Sequence changes in a minibinder against a gamma-butyrobetaine hydroxylase-like N-terminal domain-containing protein

The target was a gamma-butyrobetaine hydroxylase-like N-terminal domain-containing protein.

Target sequence: MSEPMPTLTRLERRQVDLHLTYDDGSEFTVSYDDLRHACPCAKCAPSRNDDETSKSLRRQVEALPPTKPTVRTVGNYALTFDWEDAGCSSGIYRFERLWALANRQDPDGGKPYVHGAW

Starting binder sequence: MSEDDKDYLSTLYEIAVAQGVDREAAREFIRKIIKEYGGISEEAKEKIHKKAAKMIKEAKERRKENN

Computed backbone of the complex, before any changes:
Amino acid sequence: MSEPMPTLTRLERRQVDLHLTYDDGSEFTVSYDDLRHACPCAKCAPSRNDDETSKSLRRQVEALPPTKPTVRTVGNYALTFDWEDAGCSSGIYRFERLWALANRQDPDGGKPYVHGAW
Amino acid sequence: MSEDDKDYLSTLYEIAVAQGVDREAAREFIRKIIKEYGGISEEAKEKIHKKAAKMIKEAKERRKENN
Repeated sequence: MSEPMPTLTRLERRQVDLHLTYDDGSEFTVSYDDLRHACPCAKCAPSRNDDETSKSLRRQVEALPPTKPTVRTVGNYALTFDWEDAGCSSGIYRFERLWALANRQDPDGGKPYVHGAW
Repeated sequence: MSEDDKDYLSTLYEIAVAQGVDREAAREFIRKIIKEYGGISEEAKEKIHKKAAKMIKEAKERRKENN
């Protein structure tokens, strides 16, 4: 039996992380390093298919300056984060993805990115 | 109003809209918060959050009923 995901109702941009509050009262943090490493765009996602390229992406992200992202709405299902020069701003983070990151779960759900594959 | 207050309110607006609150309703909510609080203390944030969560819940319920 699946439980419905709670609704994200508050997001606070802190110095190095997001603080997320959901409608069930639960609170979590997601570091900007983890957020940027988990970018779902077609440019970043393939790097997480392989441990060595994933580690390389993490090192690149960790070298970026600490920058609070501008948060923007995408439809009624996602957010995007504009890092200006401090990260990839192309990712659209569905609320399900943010929930996984908040809970320290695999944001890809155990599935590798497969571009153009079957 | 401080830059931190503006930042807090902007993000509050974006979250409300992302969760289905009509943009004009979200803007009106923000205007009422500005009138009521003047400055956004940590105590005010907790009260504002409760109001925002209720607004979001009501918007989601409305969408269910209208479809």

All structures and outcomes described here were computed, and none was measured experimentally.

In trial 1, with Glu14→Asp, Ala18→Val and Gln19→Glu in its first helix, the binder was predicted to bind far less tightly than its parent, the starting design. Glu14 had hydrogen-bonded to target Thr73, Ala18 had rested against target Thr73 and Phe95, and Gln19 had lain against target Thr7 and Phe95 while bonding to the backbone of target Leu8. The variant could not be placed reliably, so the effects of the shorter acid, added bulk and new charge remained unresolved.

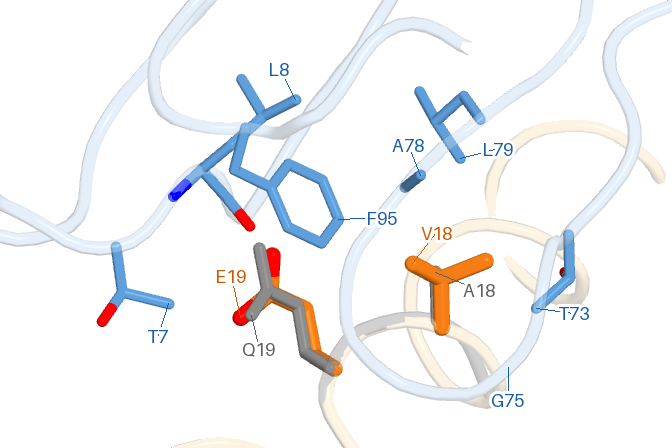
Ala18→Val and Gln19→Glu overlaid on the parent's pose near target Thr7, Leu8, Thr73 and Phe95, with old side chains gray, new ones orange and target residues blue. Dashes in these pictures mark polar contacts in a single prediction; a bond that most other predictions lack is treated as absent in the text.

In trial 2, under Glu14→Asn and Arg63→Lys, predicted affinity went down. Asn14 bonded to the backbone of target Val71 instead of target Thr73, with which binder Val17 and Ala18 also lost contact. Position 63, in the third helix, only grazed target Asn76 in either form, making the change at 14 the likelier cause.

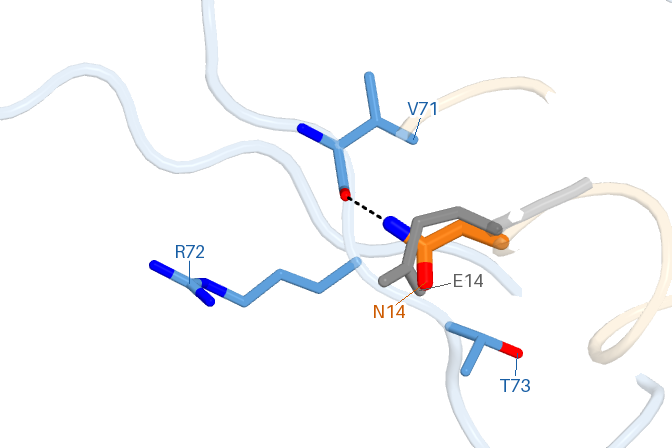
Glu14→Asn beside target Val71, Arg72 and Thr73.

In trial 3, the binder carrying Thr11→Ser and Ile15→Val showed a gain in predicted affinity over the parent. Ser11 kept the contact with target Leu11, while Val15 retained target Leu8 and Thr9 but no longer reached target Leu11 or Leu79. New contacts joined binder Tyr8 to target Arg10 and Glu12, and binder Glu14 to target Val71. The smaller side chains may have let the first helix settle more favorably. Both changes were carried forward.

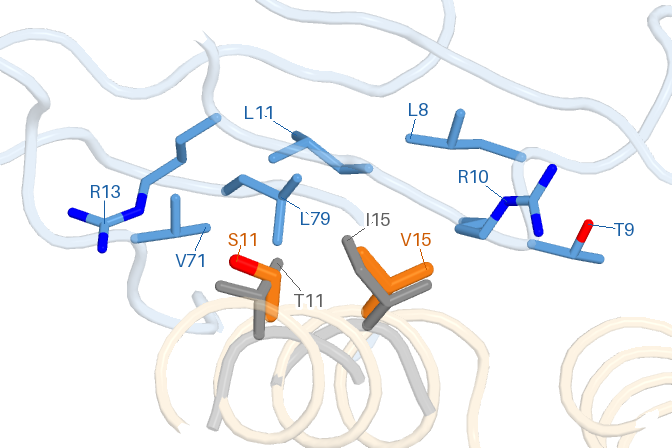
Thr11→Ser and Ile15→Val near target Leu8, Thr9, Leu11 and Leu79.

In trial 4, where Asp7→Asn and Gln19→Thr were made, computed affinity fell sharply. Asp7, early in the first helix, had formed a salt bridge with target Arg13, which a neutral amide cannot do. Threonine was probably too short to replace the glutamine's bond to target Leu8. No dependable binding geometry emerged to support either explanation.

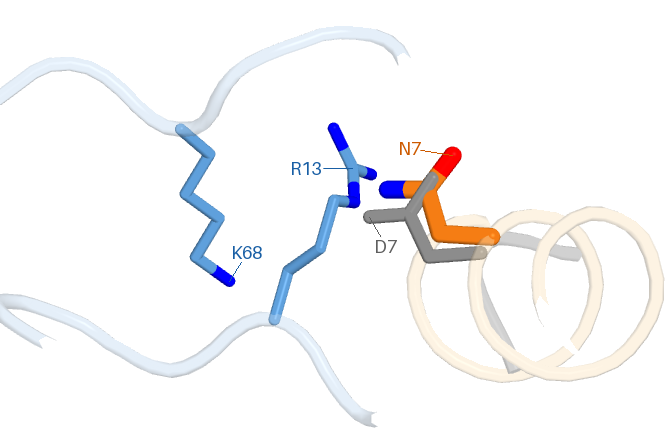
Asp7→Asn overlaid on the parent's pose near target Arg13 and Lys68.

In trial 5, the predicted effect of Glu46→His was to reduce binding greatly. Glu46, in the third helix, had only brushed target Arg10 in the parent, and histidine made no lasting contact. Binder Lys45 lost its backbone hydrogen bond to target Arg10 and sat with its positive charge near that arginine, while binder Tyr8 left target Glu12. The glutamate may have been buffering the two basic residues.

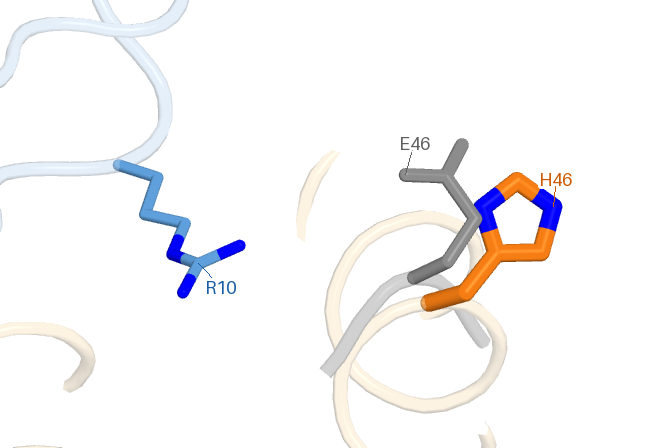
Glu46→His beside target Arg10.

In trial 6, with Asp4→Trp and Tyr8→Trp, the binder was predicted to bind less tightly. Asp4 had made marginal contact with target Lys68, whereas Trp4 lay against target Glu12. Trp8 covered target Arg10 and Glu12 as tyrosine had, but the backbone bond from binder Lys45 to target Arg10 disappeared. Two large rings apparently offered little to this charged surface.

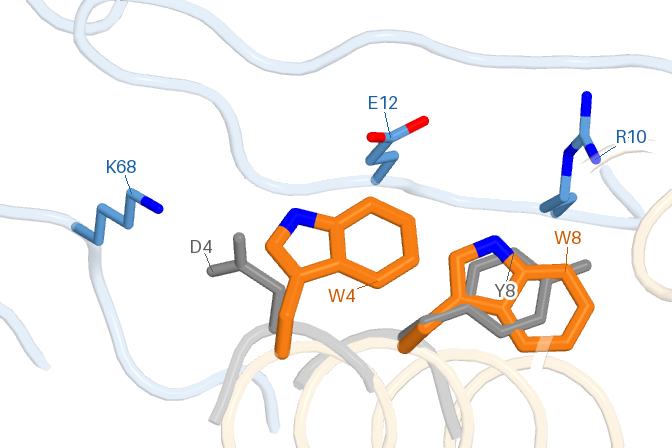
Asp4→Trp and Tyr8→Trp near target Arg10, Glu12 and Lys68.

In trial 7, under Asp7→Glu and Gln19→Tyr, modelled affinity dropped steeply, and the binder's position became uncertain. Glutamate preserved the charge that had paired with target Arg13, though on a longer arm. Tyrosine may have fitted poorly where glutamine had reached the backbone of target Leu8, but neither change was tested alone.

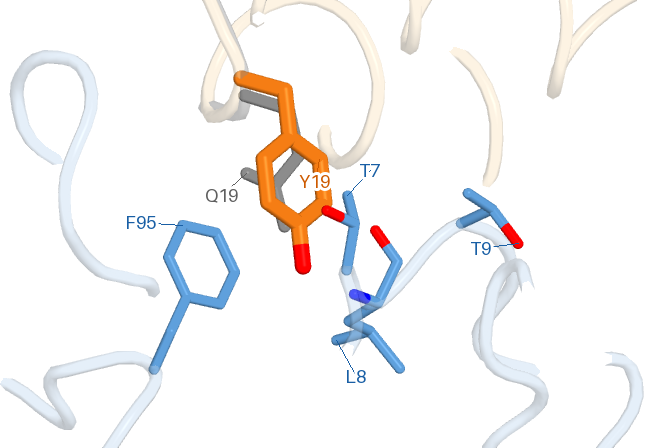
Gln19→Tyr overlaid on the parent's pose near target Thr7, Leu8, Thr9 and Phe95.

In trial 8, the binder carrying Leu12→Gln showed higher predicted affinity than the parent. Leucine had rested against target Arg10, whereas glutamine hydrogen-bonded to the backbone of target Thr9. Further bonds formed from binder Tyr8 to target Arg10, Ser10 to target Arg13, and Ser11 to the backbone of target Leu11. This polar network along the target strand seemingly outweighed the loss of the salt bridge from binder Asp7 to target Arg13 and the backbone bond from binder Lys45 to target Arg10. The variant became the parent.

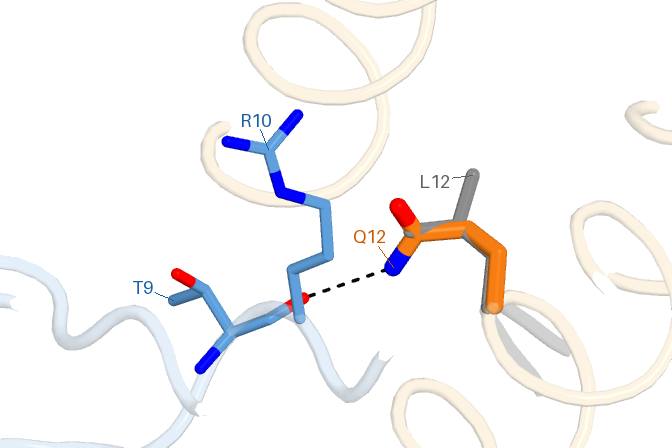
Leu12→Gln beside target Thr9 and Arg10.

In trial 9, where Gln19→His and Gly20→Thr were made, predicted affinity fell far below the parent's, with no reliable placement of the binder. Histidine may not have reproduced the glutamine's fit against target Thr7, Leu8 and Phe95. Gly20, in the loop after the first helix, had scarcely met target Asn76, but a branched residue there could have strained the turn.

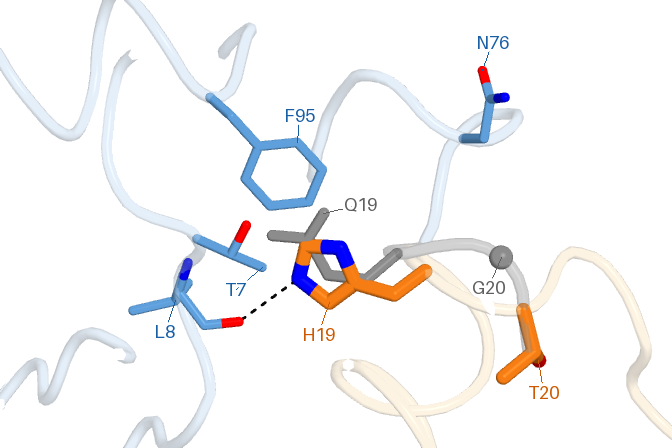
Gln19→His and Gly20→Thr near target Thr7, Leu8, Asn76 and Phe95.

In trial 10, the computed effect of Tyr8→Ile, Ser11→Glu and Gln12→Met was a large reduction in binding. Glu11 formed a salt bridge with target Arg13 and bonded to its backbone, replacing the serine's bond to target Leu11, and binder Asp7 regained its salt bridge with that arginine. However, Ile8 and Met12 made no persistent contact, forfeiting the hydrogen bonds to target Arg10 and Thr9, and binder Asp4 lost a salt bridge with target Lys68. The new charge pairs evidently did not compensate.

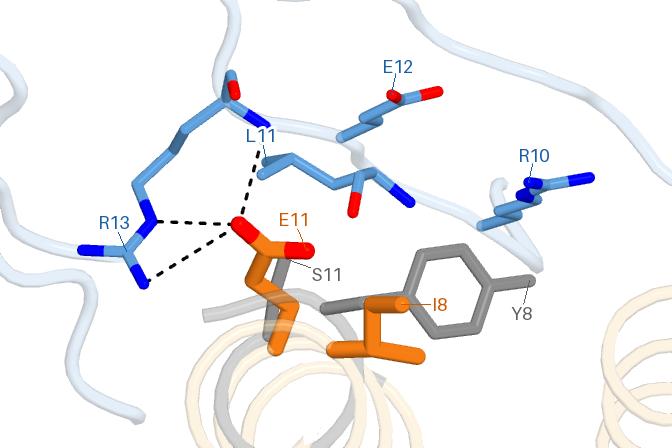
Tyr8→Ile and Ser11→Glu near target Arg10, Leu11, Glu12 and Arg13.

In trial 11, with Tyr8→Asp and Gly20→Arg, the binder was expected to bind much less tightly, and no trustworthy complex was obtained. Aspartate removed the ring that had spanned target Arg10 and Glu12 and may have been repelled by the latter. Losing the flexible loop glycine near target Asn76 could also have contributed.

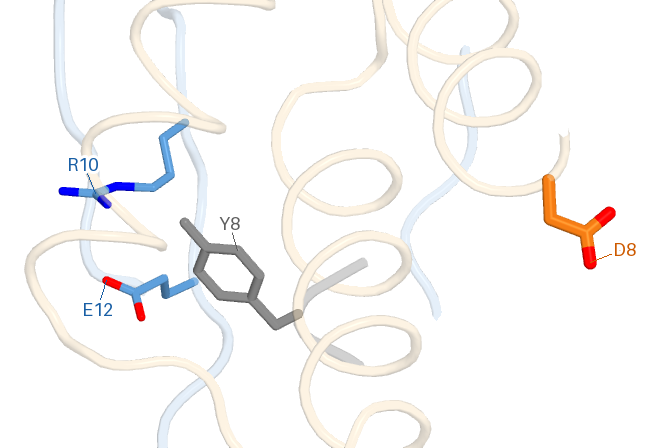
Tyr8→Asp overlaid on the parent's pose near target Arg10 and Glu12.

In trial 12, under Asp7→Ser and Gln19→Arg, predicted affinity declined. Ser7 hydrogen-bonded to target Arg13 but lacked the aspartate's salt bridge with target Lys68, and binder Ser10 lost its bond to target Arg13. Arg19 still lay against target Thr7 and Phe95 without bonding to the backbone of target Leu8, suggesting that a long side chain could supply only part of the glutamine's role.

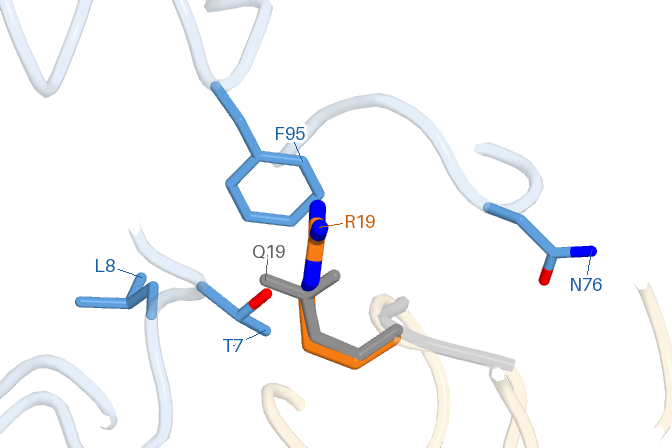
Gln19→Arg near target Thr7, Leu8, Asn76 and Phe95.

In trial 13, the binder carrying Ser10→Asp showed essentially no change in predicted affinity. A hydrogen bond to target Arg13 gave way to salt bridges with target Arg13 and Arg72. The cost of stripping water from the charges may have offset their attraction. The parent, with Ser10, was retained.

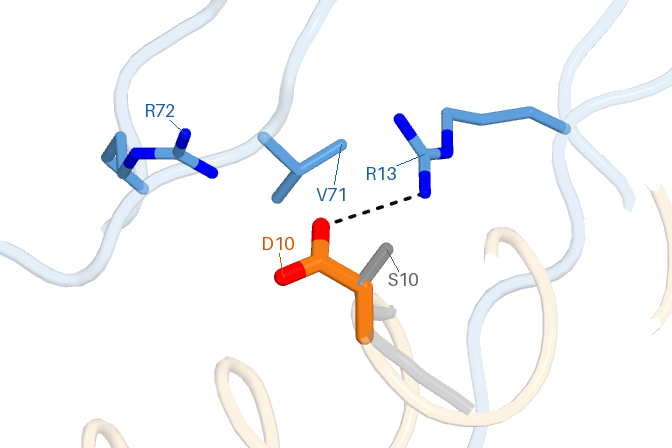
Ser10→Asp near target Arg13, Val71 and Arg72.

In trial 14, where Glu14→Gln was made, computed affinity fell. Glutamine kept the contacts with target Val71 and Arg72 and the hydrogen bonds to target Thr73, so local contacts did not explain the result. Farther away, binder Asp4 and Asp7 lost their salt bridges with target Lys68, and Asp7 paired with target Arg13 instead. A negative charge near target Arg72 may have helped to position the helix.

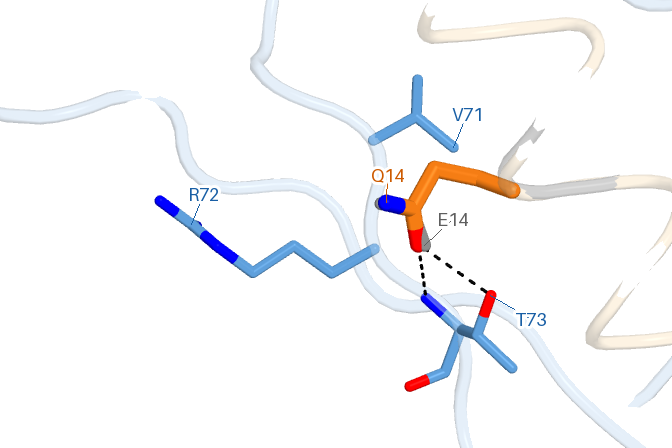
Glu14→Gln beside target Val71, Arg72 and Thr73.

In trial 15, the predicted effect of Ala16→Leu, Lys47→Glu and Ala53→Lys was to improve binding. Positions 16 and 47, in the first and third helices, had no sustained target contact before or after. Lys53 rested on target Thr9 as alanine had, and binder Val15 lost contact with target Leu8. These contacts did not account for the gain, which might have arisen within the binder's own fold. All three changes were carried forward.

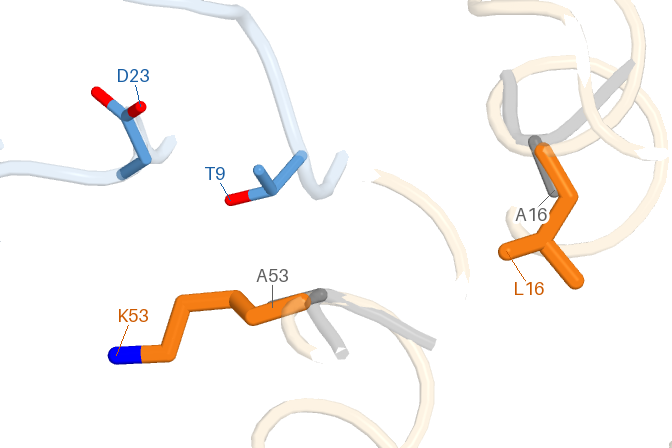
Ala53→Lys and Ala16→Leu with target Thr9 and Asp23.

In trial 16, with Glu14→Leu, the binder was predicted to bind less tightly. Leucine fitted against target Val71, Arg72 and Thr73, but the hydrogen bonds to Thr73 were gone. Binder Asp4 also lost its salt bridge with target Lys68, and binder Asp7 and Ser10 their hydrogen bonds to target Arg13. Nonpolar contact alone thus seemed insufficient at position 14.

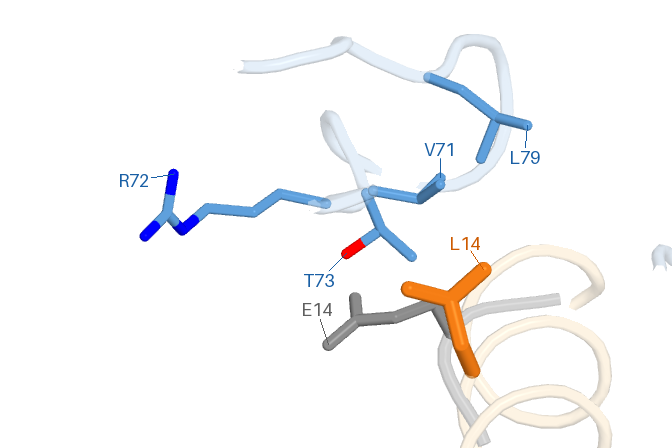
Glu14→Leu near target Val71, Arg72, Thr73 and Leu79.

In trial 17, under Asp7→Ser, Gln12→Glu and Glu14→Ile, modelled affinity went down sharply. Ser7 bonded to target Arg13 but gave up the salt bridge with target Lys68. Glu12 lost the bond to the backbone of target Thr9, plausibly because a carboxylate cannot donate a hydrogen bond as an amide can. Ile14 only skimmed the target strand around Thr73. All three sites lost interactions, so no single change could be blamed.

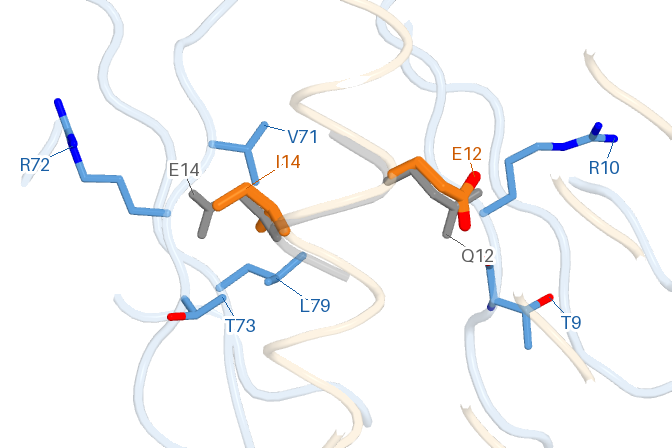
Glu14→Ile and Gln12→Glu near target Thr9, Arg10, Val71, Arg72 and Thr73.

The best design was that of trial 15, which combined Thr11→Ser, Leu12→Gln, Ile15→Val, Ala16→Leu, Lys47→Glu and Ala53→Lys. It had a confidently modelled interface and was predicted to bind far better than the starting design.

Final binder sequence: MSEDDKDYLSSQYEVLVAQGVDREAAREFIRKIIKEYGGISEEAKEEIHKKAKKMIKEAKERRKENN

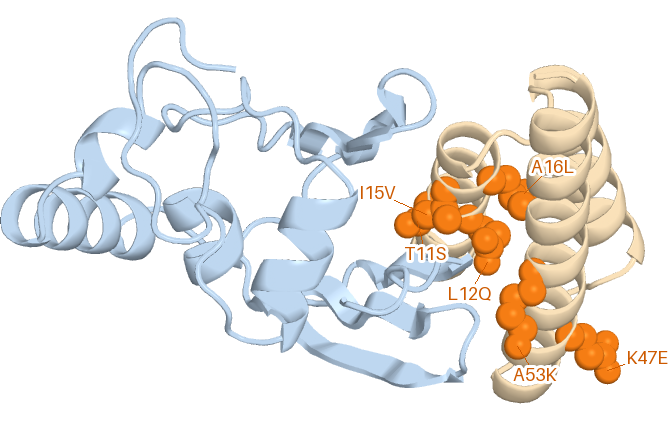
The final complex, with the target pale blue, the binder pale orange and side chains that differ from the start as orange spheres.

Overall, the predictions favored a first helix that hydrogen-bonded to the target's backbone through polar side chains: Gln12 to target Thr9, Glu14 to target Thr73 and Gln19 to target Leu8. Single changes supported glutamine over leucine at 12, and glutamate over glutamine or leucine at 14. Every variant replacing Gln19 fared worse, although each carried another change. The predictions also favored the smaller pair Ser11 and Val15, a tyrosine at 8 across target Arg10 and Glu12, and aspartates at 4 and 7 near target Lys68, all on the evidence of combined changes. Position 10 accepted serine or aspartate.

In the third helix, the predictions favored keeping acidic Glu46 beside target Arg10, while binder His49, Lys53, Ile56 and Lys60 covered the region of target Thr9 and Thr7. Leu16, Glu47 and Lys53 were supported only as a group. The predictions disfavored paired tryptophans at 4 and 8, combinations that replaced Ala18 or Gly20, and new salt bridges bought at the expense of the established hydrogen bonds.